What is the target? It is an MGMT family protein, from a family named after a DNA-repair enzyme, and the chain used here may be only one domain of it.

Target sequence: MVLAERMLEMVRSVPAGRVVSYGDIAAAAGSPSARLAGTVLSALADDSVPWHRVVKADGRFAAHLADTQTALLRAEGVWVEDGRVVPLTRFRHRFDG

Where on it does the binder sit? The site mixes greasy and charged ground. Target helices supply L3, L36, T39, V40, A43 and L44, a mostly nonpolar strip, with R35 at its edge. Target loops add P32 and S33 on one side and K56, A57 and D58 on the other.

What is the binder? It is a minibinder of 63 residues, and it starts from this sequence.

Starting design: QVNFESEEDKENMYKAILVILPNDFKFLLAKGYTEEEALEILAAYLMSDDDGDPEDFEYWLAQ

Structure prediction before any mutation:
């Protein structure tokens, strides 16, 4: 559970109004697997984990999450167009600086 | 199949698999794979996507 717990903690650290990619979460936790990060969020994230701040590498959302994620991110002031954070670079959070 | 940079990285991945993909692990055991083979297959699945896209494991396996 250490790796999955690290991934959840990295997601919790993303401030409102910022986003990261699944790959960013994986790298910060010490894993090369973006798919593992996505699977961890799907299997283990509860309402306390801001999963809506995690996006694909190009800023797009997973299709089944797109409507909910759009609403949540827009409420935080993030610009969203057609299920994608645009521009991603404006909103991207960097772990540890 | 999957080239881990260290044995520790491999062990961390296998531990994670057993926690978050237990049903896919059991599915592979039911198909006749050994535990080590099932873990190698699931590690390959997790390493095959660089973008976090939730592709169904059984669909991926059938490729």
């Amino acid at each position: 559970m250490v790796l999955a717990e690290r991934m959840l903690e990295m997601v919790r650290s993303v401030p409102a109004g910022r986003v990261v990619s699944y790959g960013d979460i994986a790298a910060a936790a010490g894993s090369p697997s973006a798919r593992l990060a996505g699977t961890v969020l799907s299997a283990l994230a509860d309402d306390s984990v801001p999963w809506h701040r995690v996006v694909k590498a190009d800023g797009r959302f997973a299709a089944h999450l797109a409507d909910t994620q759009t609403a949540l991110l827009r409420a935080e002031g993030v610009w969203v167009e057609d299920g994608r954070v645009v521009p991603l670079t404006r909103f991207r959070h960097r772990f540890d600086g | 199949q999957v080239n881990f940079e260290s044995e520790e990285d491999k062990e961390n991945m296998y531990k994670a698999i057993l926690v978050i993909l237990p049903n896919d692990f059991k599915f592979l055991l039911a198909k006749g794979y050994t535990e080590e083979e099932a873990l190698e297959i699931l590690a390959a699945y997790l390493m095959s996507d660089d973008d976090g896209d939730p592709e169904d494991f059984e669909y991926w396996l059938a490729q």

How does the starting design meet the site? Its first helix lays M13, A16, V19 and I20 over the target's greasy strip. Its third helix brings Y45, L46, M47 and S48 to the target's P32, S33, R35 and L36. The acidic loop that follows, with D49, D51, D53 and E55, faces the target's R35 and K56.

How far can any of this be trusted? Every structure and every outcome below is a model's prediction, and nothing here has been measured in a laboratory. Each round makes a swap in the best design so far and compares the two.

Is binding to the target enhanced by the K15E variant, which reverses a charge on the binder's first helix? No, it is predicted to be essentially unaltered, so the best design so far stays as it is. K15 has no steady partner on the target, and E15 only just reaches the target's M1. Nearby, the binder's A16 and I20 lose their contact with the target's L36. The likely reason for the small effect is that the side chain at 15 has little to do at this interface, whichever charge it carries.

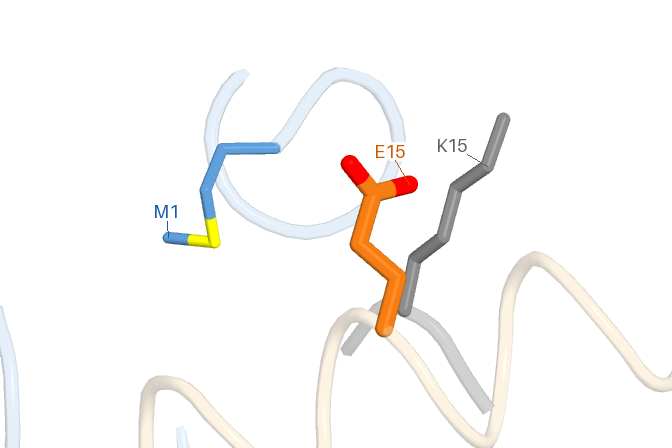
Close-up of K15E, with the old side chain in gray, the new one in orange and the target's M1 in blue. The close-ups each come from a single predicted structure, whose polar contacts are dashed; the discussion ignores those that don't recur across predictions.

Does the G52F variant, which puts a large aromatic ring in the binder's acidic loop, retain, exceed or fall short of the binding of the best design so far? It is predicted to fall short, and G52 is kept. G52 lies close to the target's Y22, A34, R35 and G38 but makes only slight contact with them. The model cannot place F52 with any confidence, so there are no new contacts to read. Perhaps a side chain this bulky finds no comfortable room where glycine had none at all.

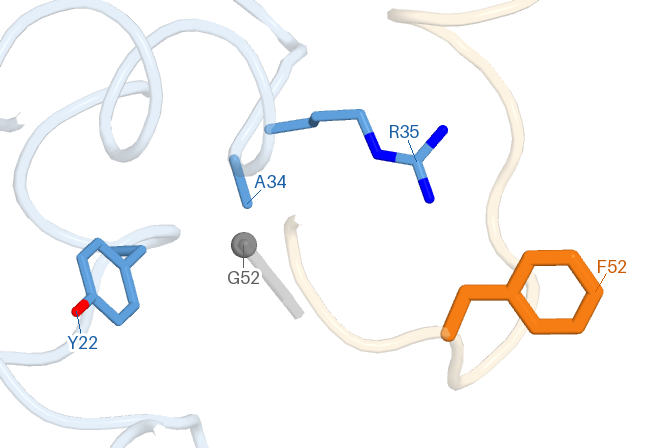
Close-up of G52F, the variant laid onto the earlier design's pose, with the target's Y22, A34 and R35.

Should the D51E variant, which lengthens an acidic side chain in the same binder loop, be considered a downgrade from the best design so far? No, the prediction makes it a lateral move, and D51 stays. D51 lies against the target's K56, and its side chain hydrogen-bonds to the backbone of the target's A57. E51 shows neither contact and instead comes near the target's D58, which carries the same negative charge. On those contacts one would expect a loss, so they do not explain the level result.

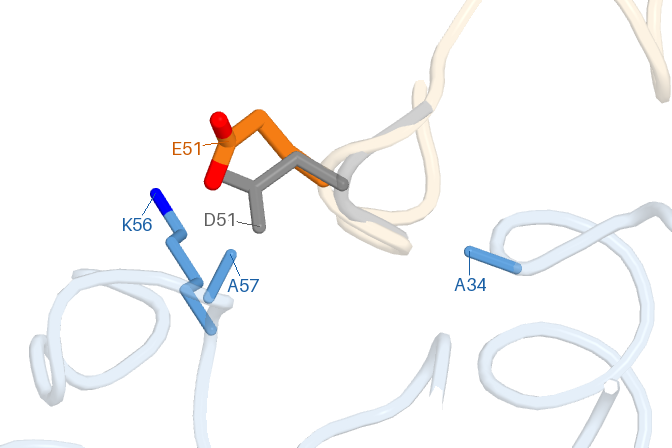
Close-up of D51E, with the target's A34, K56 and A57.

Is L46V, a trim to a smaller greasy residue on the binder's third helix, favourable or unfavourable for binding? Neither; the prediction is neutral, and L46 remains. L46 touches the target's R35 and L36, while its backbone hydrogen-bonds to the target's S33. V46 keeps that backbone bond and the contact with L36 but gives up R35. On the first helix, the binder's I20 gains the target's A4 and loses L44, and A16 loses L36. Valine is still nonpolar, which probably suits the spot beside L36 well enough.

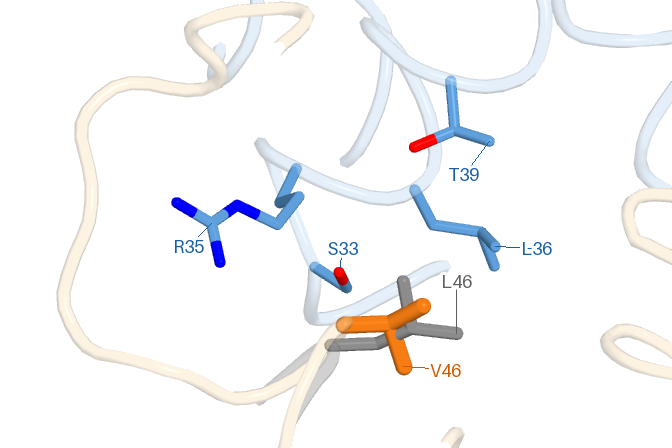
Close-up of L46V, with the target's S33, R35, L36 and T39.

Does the D9E variant, one carbon longer near the start of the binder's first helix, represent an improvement in binding to the target? Yes, a predicted improvement, and E9 is carried forward in the new best design so far. D9 has no steady contact with the target, whereas E9 lies against the target's P32. The charge is the same in both, so the extra length is the likely source of the gain.

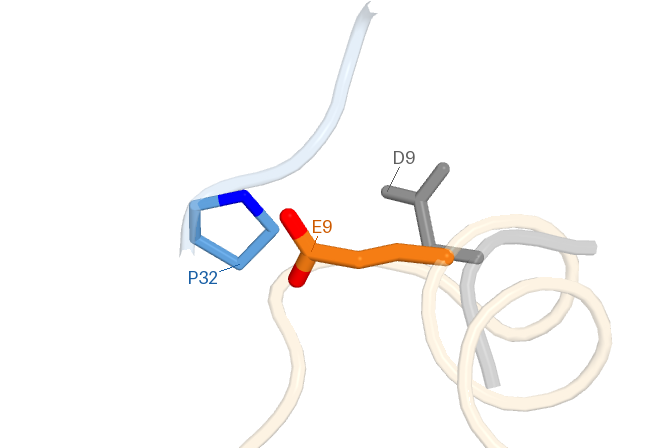
Close-up of D9E, with the target's P32.

Is binding enhanced by the L46Q variant, which puts a polar side chain where the binder's third helix meets L36? No, it is predicted to be diminished, and L46 is kept. On paper Q46 does more than L46: it keeps the contacts with the target's S33, R35 and L36, and its side chain adds hydrogen bonds to T39 and to the backbone of L36. Elsewhere the binder's I20 loses L36, and the backbone of D53 loses its hydrogen bond to R35, although N12, M13 and V19 each pick up a contact. A plausible reading is that placing a polar group against greasy L36 costs more than the new bonds return.

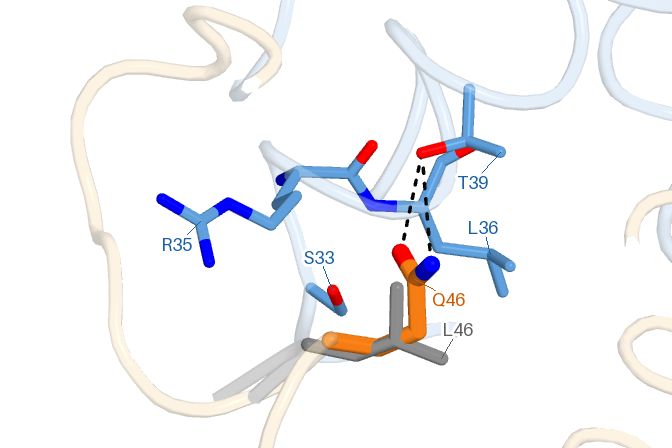
Close-up of L46Q, with the target's S33, R35, L36 and T39.

Does the D49W variant, which replaces an acid at the start of the binder's loop with a large aromatic, retain, exceed or fall short of the binding of the best design so far? It is predicted to fall short, so D49 stays. D49 sits against the target's R35, its opposite in charge. W49 makes only faint contact with R35, and the binder's D53 loses its backbone hydrogen bond to that same arginine, while M13 gains L36. Losing a negative charge beside a positive one probably hurts.

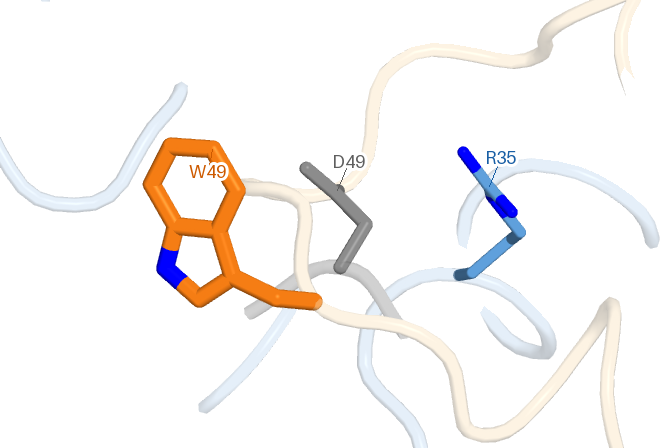
Close-up of D49W, with the target's R35.

Should the G52E variant, which places an acid at the loop glycine, be considered a downgrade from the best design so far? Yes, a predicted downgrade, and G52 is kept again. The surprise is that E52 makes many contacts: it lies against the target's Y22, A34, K56 and A57 and hydrogen-bonds to the backbone of A57. In exchange the binder's D49 loses R35, and A16 and I20 lose L36, though M13, V19 and I20 also gain contacts. The contacts alone do not settle why this is worse, but the result fits the idea that this position wants very little side chain.

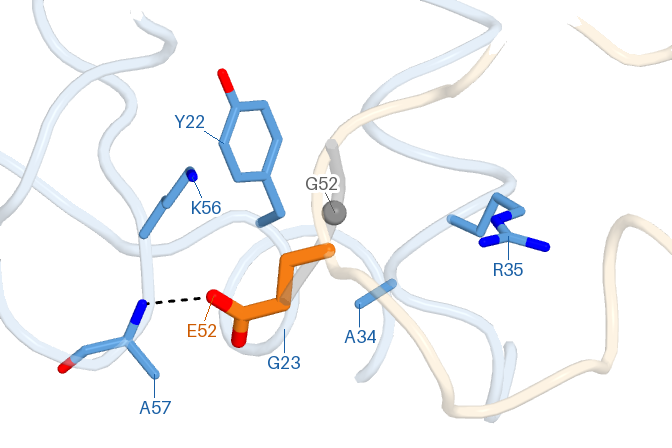
Close-up of G52E, with the target's Y22, G23, A34, R35, K56 and A57.

Is P54L, which exchanges a rigid proline in the binder's loop for a longer greasy residue, favourable or unfavourable for binding? Favourable, by prediction, and L54 joins E9 in the new best design so far. P54 only grazes the target's G38, T39 and S42, while L54 rests firmly against G38 and T39. The binder's D53 gives up its packing against K56 at the same time. The gain probably comes from a side chain with more reach over that part of the target's helix.

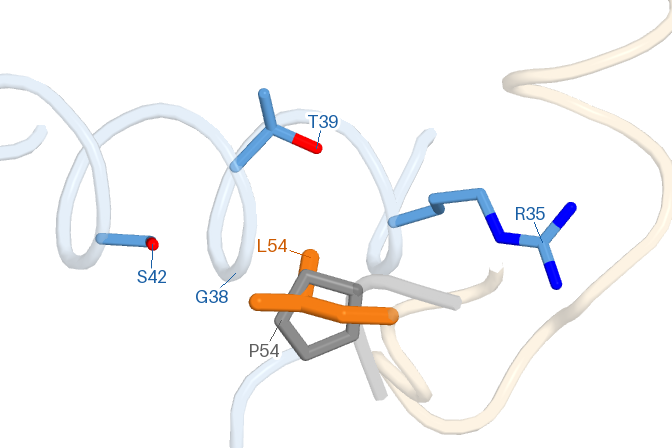
Close-up of P54L, with the target's R35, G38, T39 and S42.

Does the I20V variant, one carbon smaller in the middle of the binder's first helix, represent an improvement in binding to the target? Yes, a large predicted improvement, and V20 is carried forward with E9 and L54. I20 lies against the target's T39, V40 and L44. V20 keeps all three and adds A43, while the binder's V19 gains L44 and D51 gains A57. The slimmer side chain may let the helix settle better on this greasy patch, though these few added contacts do not fully account for so large a change.

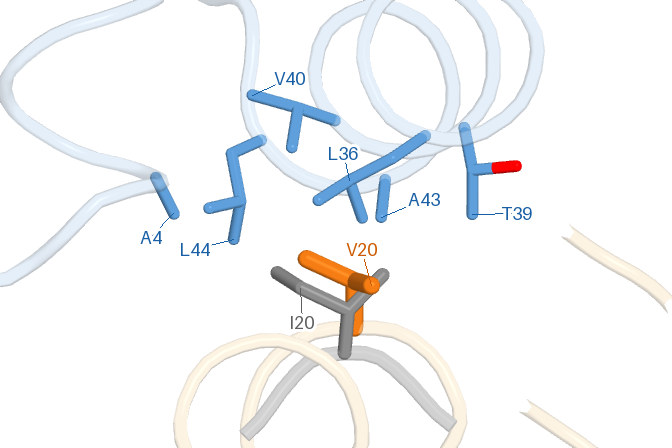
Close-up of I20V, with the target's A4, L36, T39, V40, A43 and L44.

Is binding enhanced by the D53G variant, which strips the side chain from an acid in the binder's loop? No, it is predicted to be essentially unaltered, and D53 stays. D53 forms a salt bridge with the target's K56, and its backbone hydrogen-bonds to R35. G53 keeps the backbone bond but loses the salt bridge, and the neighbouring L54 loses T39. The salt bridge therefore seems to add little here, perhaps because charged groups at an exposed surface are already well served by water.

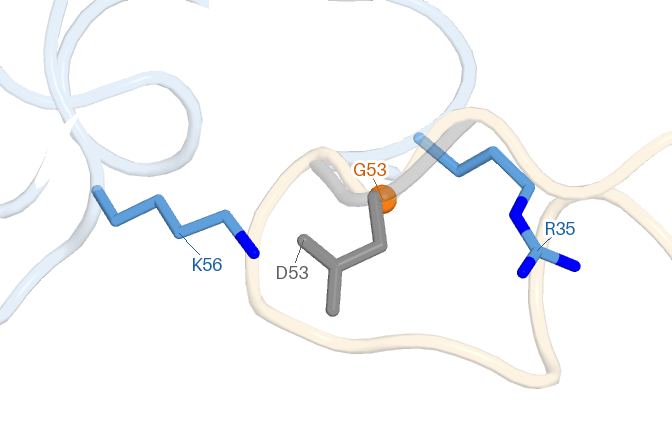
Close-up of D53G, with the target's R35 and K56.

Does the E5A variant, which removes a charge near the binder's front end, retain, exceed or fall short of the binding of the best design so far? It is predicted to retain it, and E5 is left in place. Neither E5 nor A5 has a steady contact with the target, so the swap probably has little to act on.

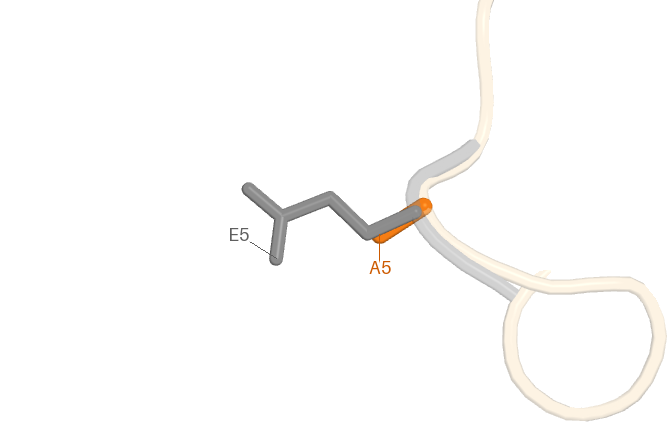
Close-up of E5A, where no target residue is close enough to be drawn.

Should the A16Y variant, which sets a large aromatic on the binding face of the binder's first helix, be considered a downgrade from the best design so far? Yes, a severe one by prediction, and A16 is kept. A16 is a small residue resting against the target's L36. The model finds no placement for Y16 that it trusts. The likeliest reason is size: the helix lies close to the target here, and a ring would need space that alanine does not.

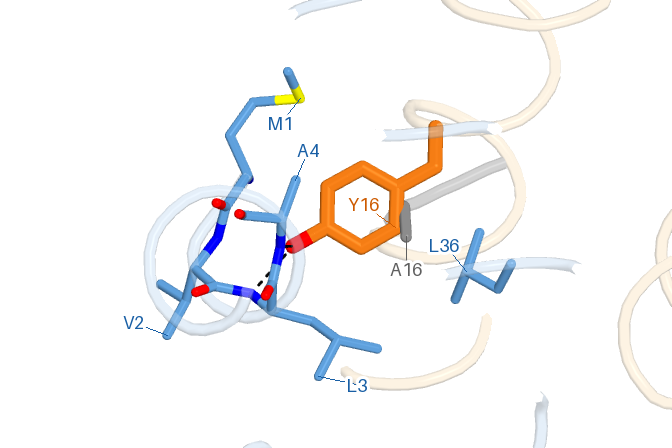
Close-up of A16Y, with the target's M1, V2, L3, A4 and L36.

Is L54M, which trades one greasy side chain for another in the binder's loop, favourable or unfavourable for binding? Neither; it is predicted to be neutral, and L54 stays. M54 rests against the target's G38 and T39 just as L54 does. The two are similar in size and both nonpolar, which probably explains the match.

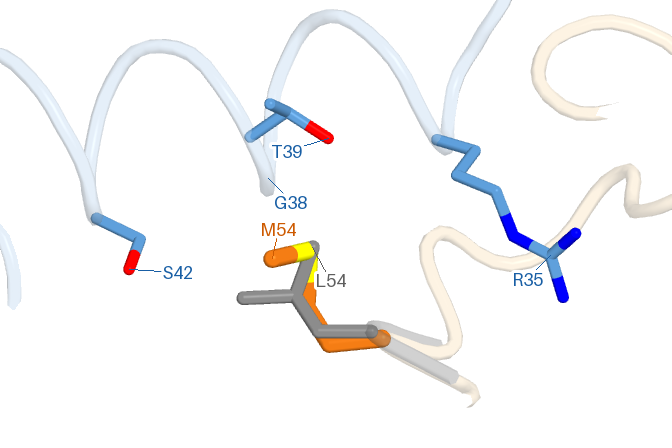
Close-up of L54M, with the target's R35, G38, T39 and S42.

Does the D53E variant, a longer acid in the binder's loop, represent an improvement in binding to the target? No; predicted binding is neither better nor worse, and D53 remains. E53 keeps both the salt bridge with the target's K56 and the backbone hydrogen bond to R35. With charge and contacts unchanged, a level result is what one would expect.

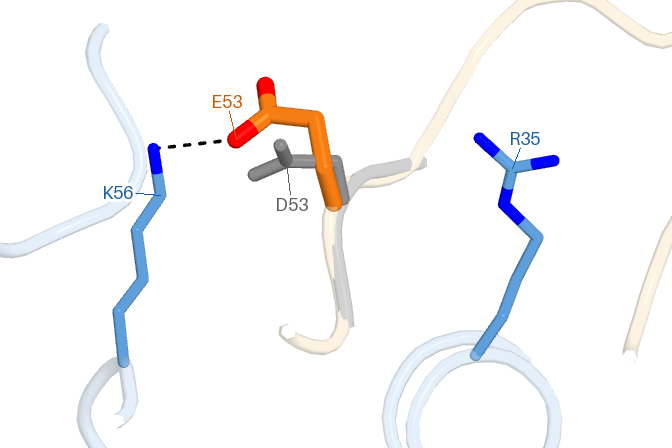
Close-up of D53E, with the target's R35 and K56.

Is binding enhanced by the E9Y variant, which puts an aromatic where the binder's first helix meets P32? No, it is predicted to be diminished, and E9 is kept. Y9 still touches the target's P32 and adds both packing and a hydrogen bond at S31, and the binder's F4 gains S31 and P32. Against that, the binder's N12 loses L3, and M13 moves its contact from P32 to L36. The larger ring may disturb its neighbours on the helix, but the contacts leave the matter open.

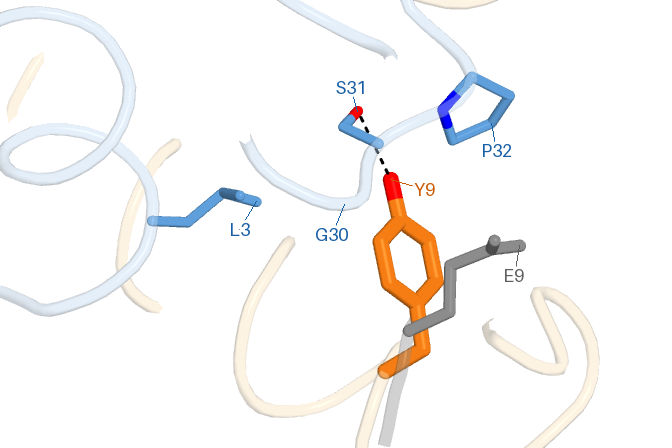
Close-up of E9Y, with the target's L3, G30, S31 and P32.

Does the L54Q variant, which makes the binder's loop position polar, retain, exceed or fall short of the binding of the best design so far? It is predicted to retain it, and L54 stays. Q54 still lies against the target's G38, and it replaces the packing on T39 with a hydrogen bond to that residue and another to the backbone of R35. The new polar bonds probably make up for the lost greasy contact.

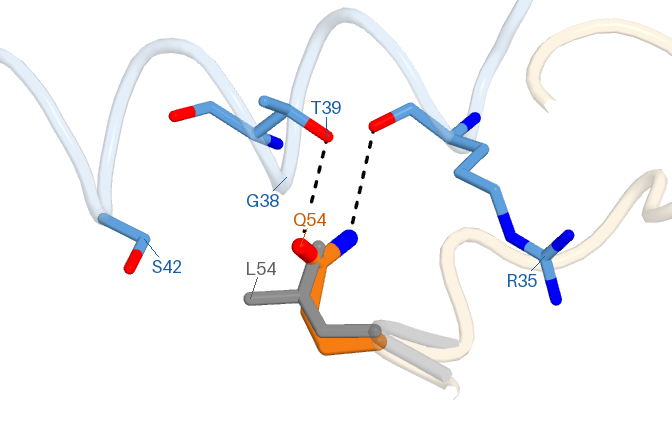
Close-up of L54Q, with the target's R35, G38, T39 and S42.

Which design comes out best overall? It is the one that carries D9E, P54L and I20V together, and its predicted binding is far stronger than that of the starting design.

Final design: QVNFESEEEKENMYKAILVVLPNDFKFLLAKGYTEEEALEILAAYLMSDDDGDLEDFEYWLAQ

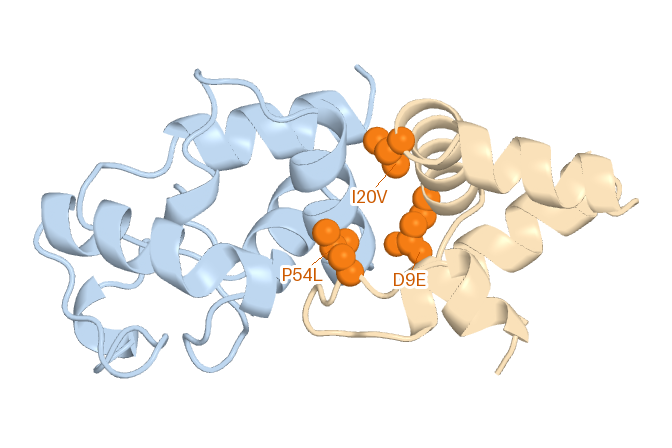
The whole final complex, with the target in pale blue, the binder in pale orange and the side chains that differ from the start as orange spheres.

What does this target want from a binder? The predictions favor a slim, greasy first helix over L36, T39, V40, A43 and L44. Valine is preferred to isoleucine at 20, and alanine at 16 is far better than tyrosine, the only alternative tried there. At 46, beside L36, leucine and valine do equally well and glutamine does worse, so a nonpolar side chain looks right.

What suits the edges of the site? At 9, glutamate is favored over both the shorter aspartate and the bulkier tyrosine. At 49, next to R35, an acid is favored over tryptophan, though no other residue is tested. At 54, leucine beats proline, while methionine and glutamine match leucine, so reach over G38 and T39 seems to matter more than greasiness.

What is best avoided, and what is free to change? The predictions speak against side chains at 52, where both phenylalanine and glutamate do worse than glycine, and against large aromatics at 9, 16 and 49. Positions 5, 15, 51 and 53 tolerate the swaps tried, even where a visible contact with K56 or A57 is lost. The broader lesson is that more contacts do not guarantee better predicted binding: Q46, E52 and Y9 all gain hydrogen bonds and still fall behind.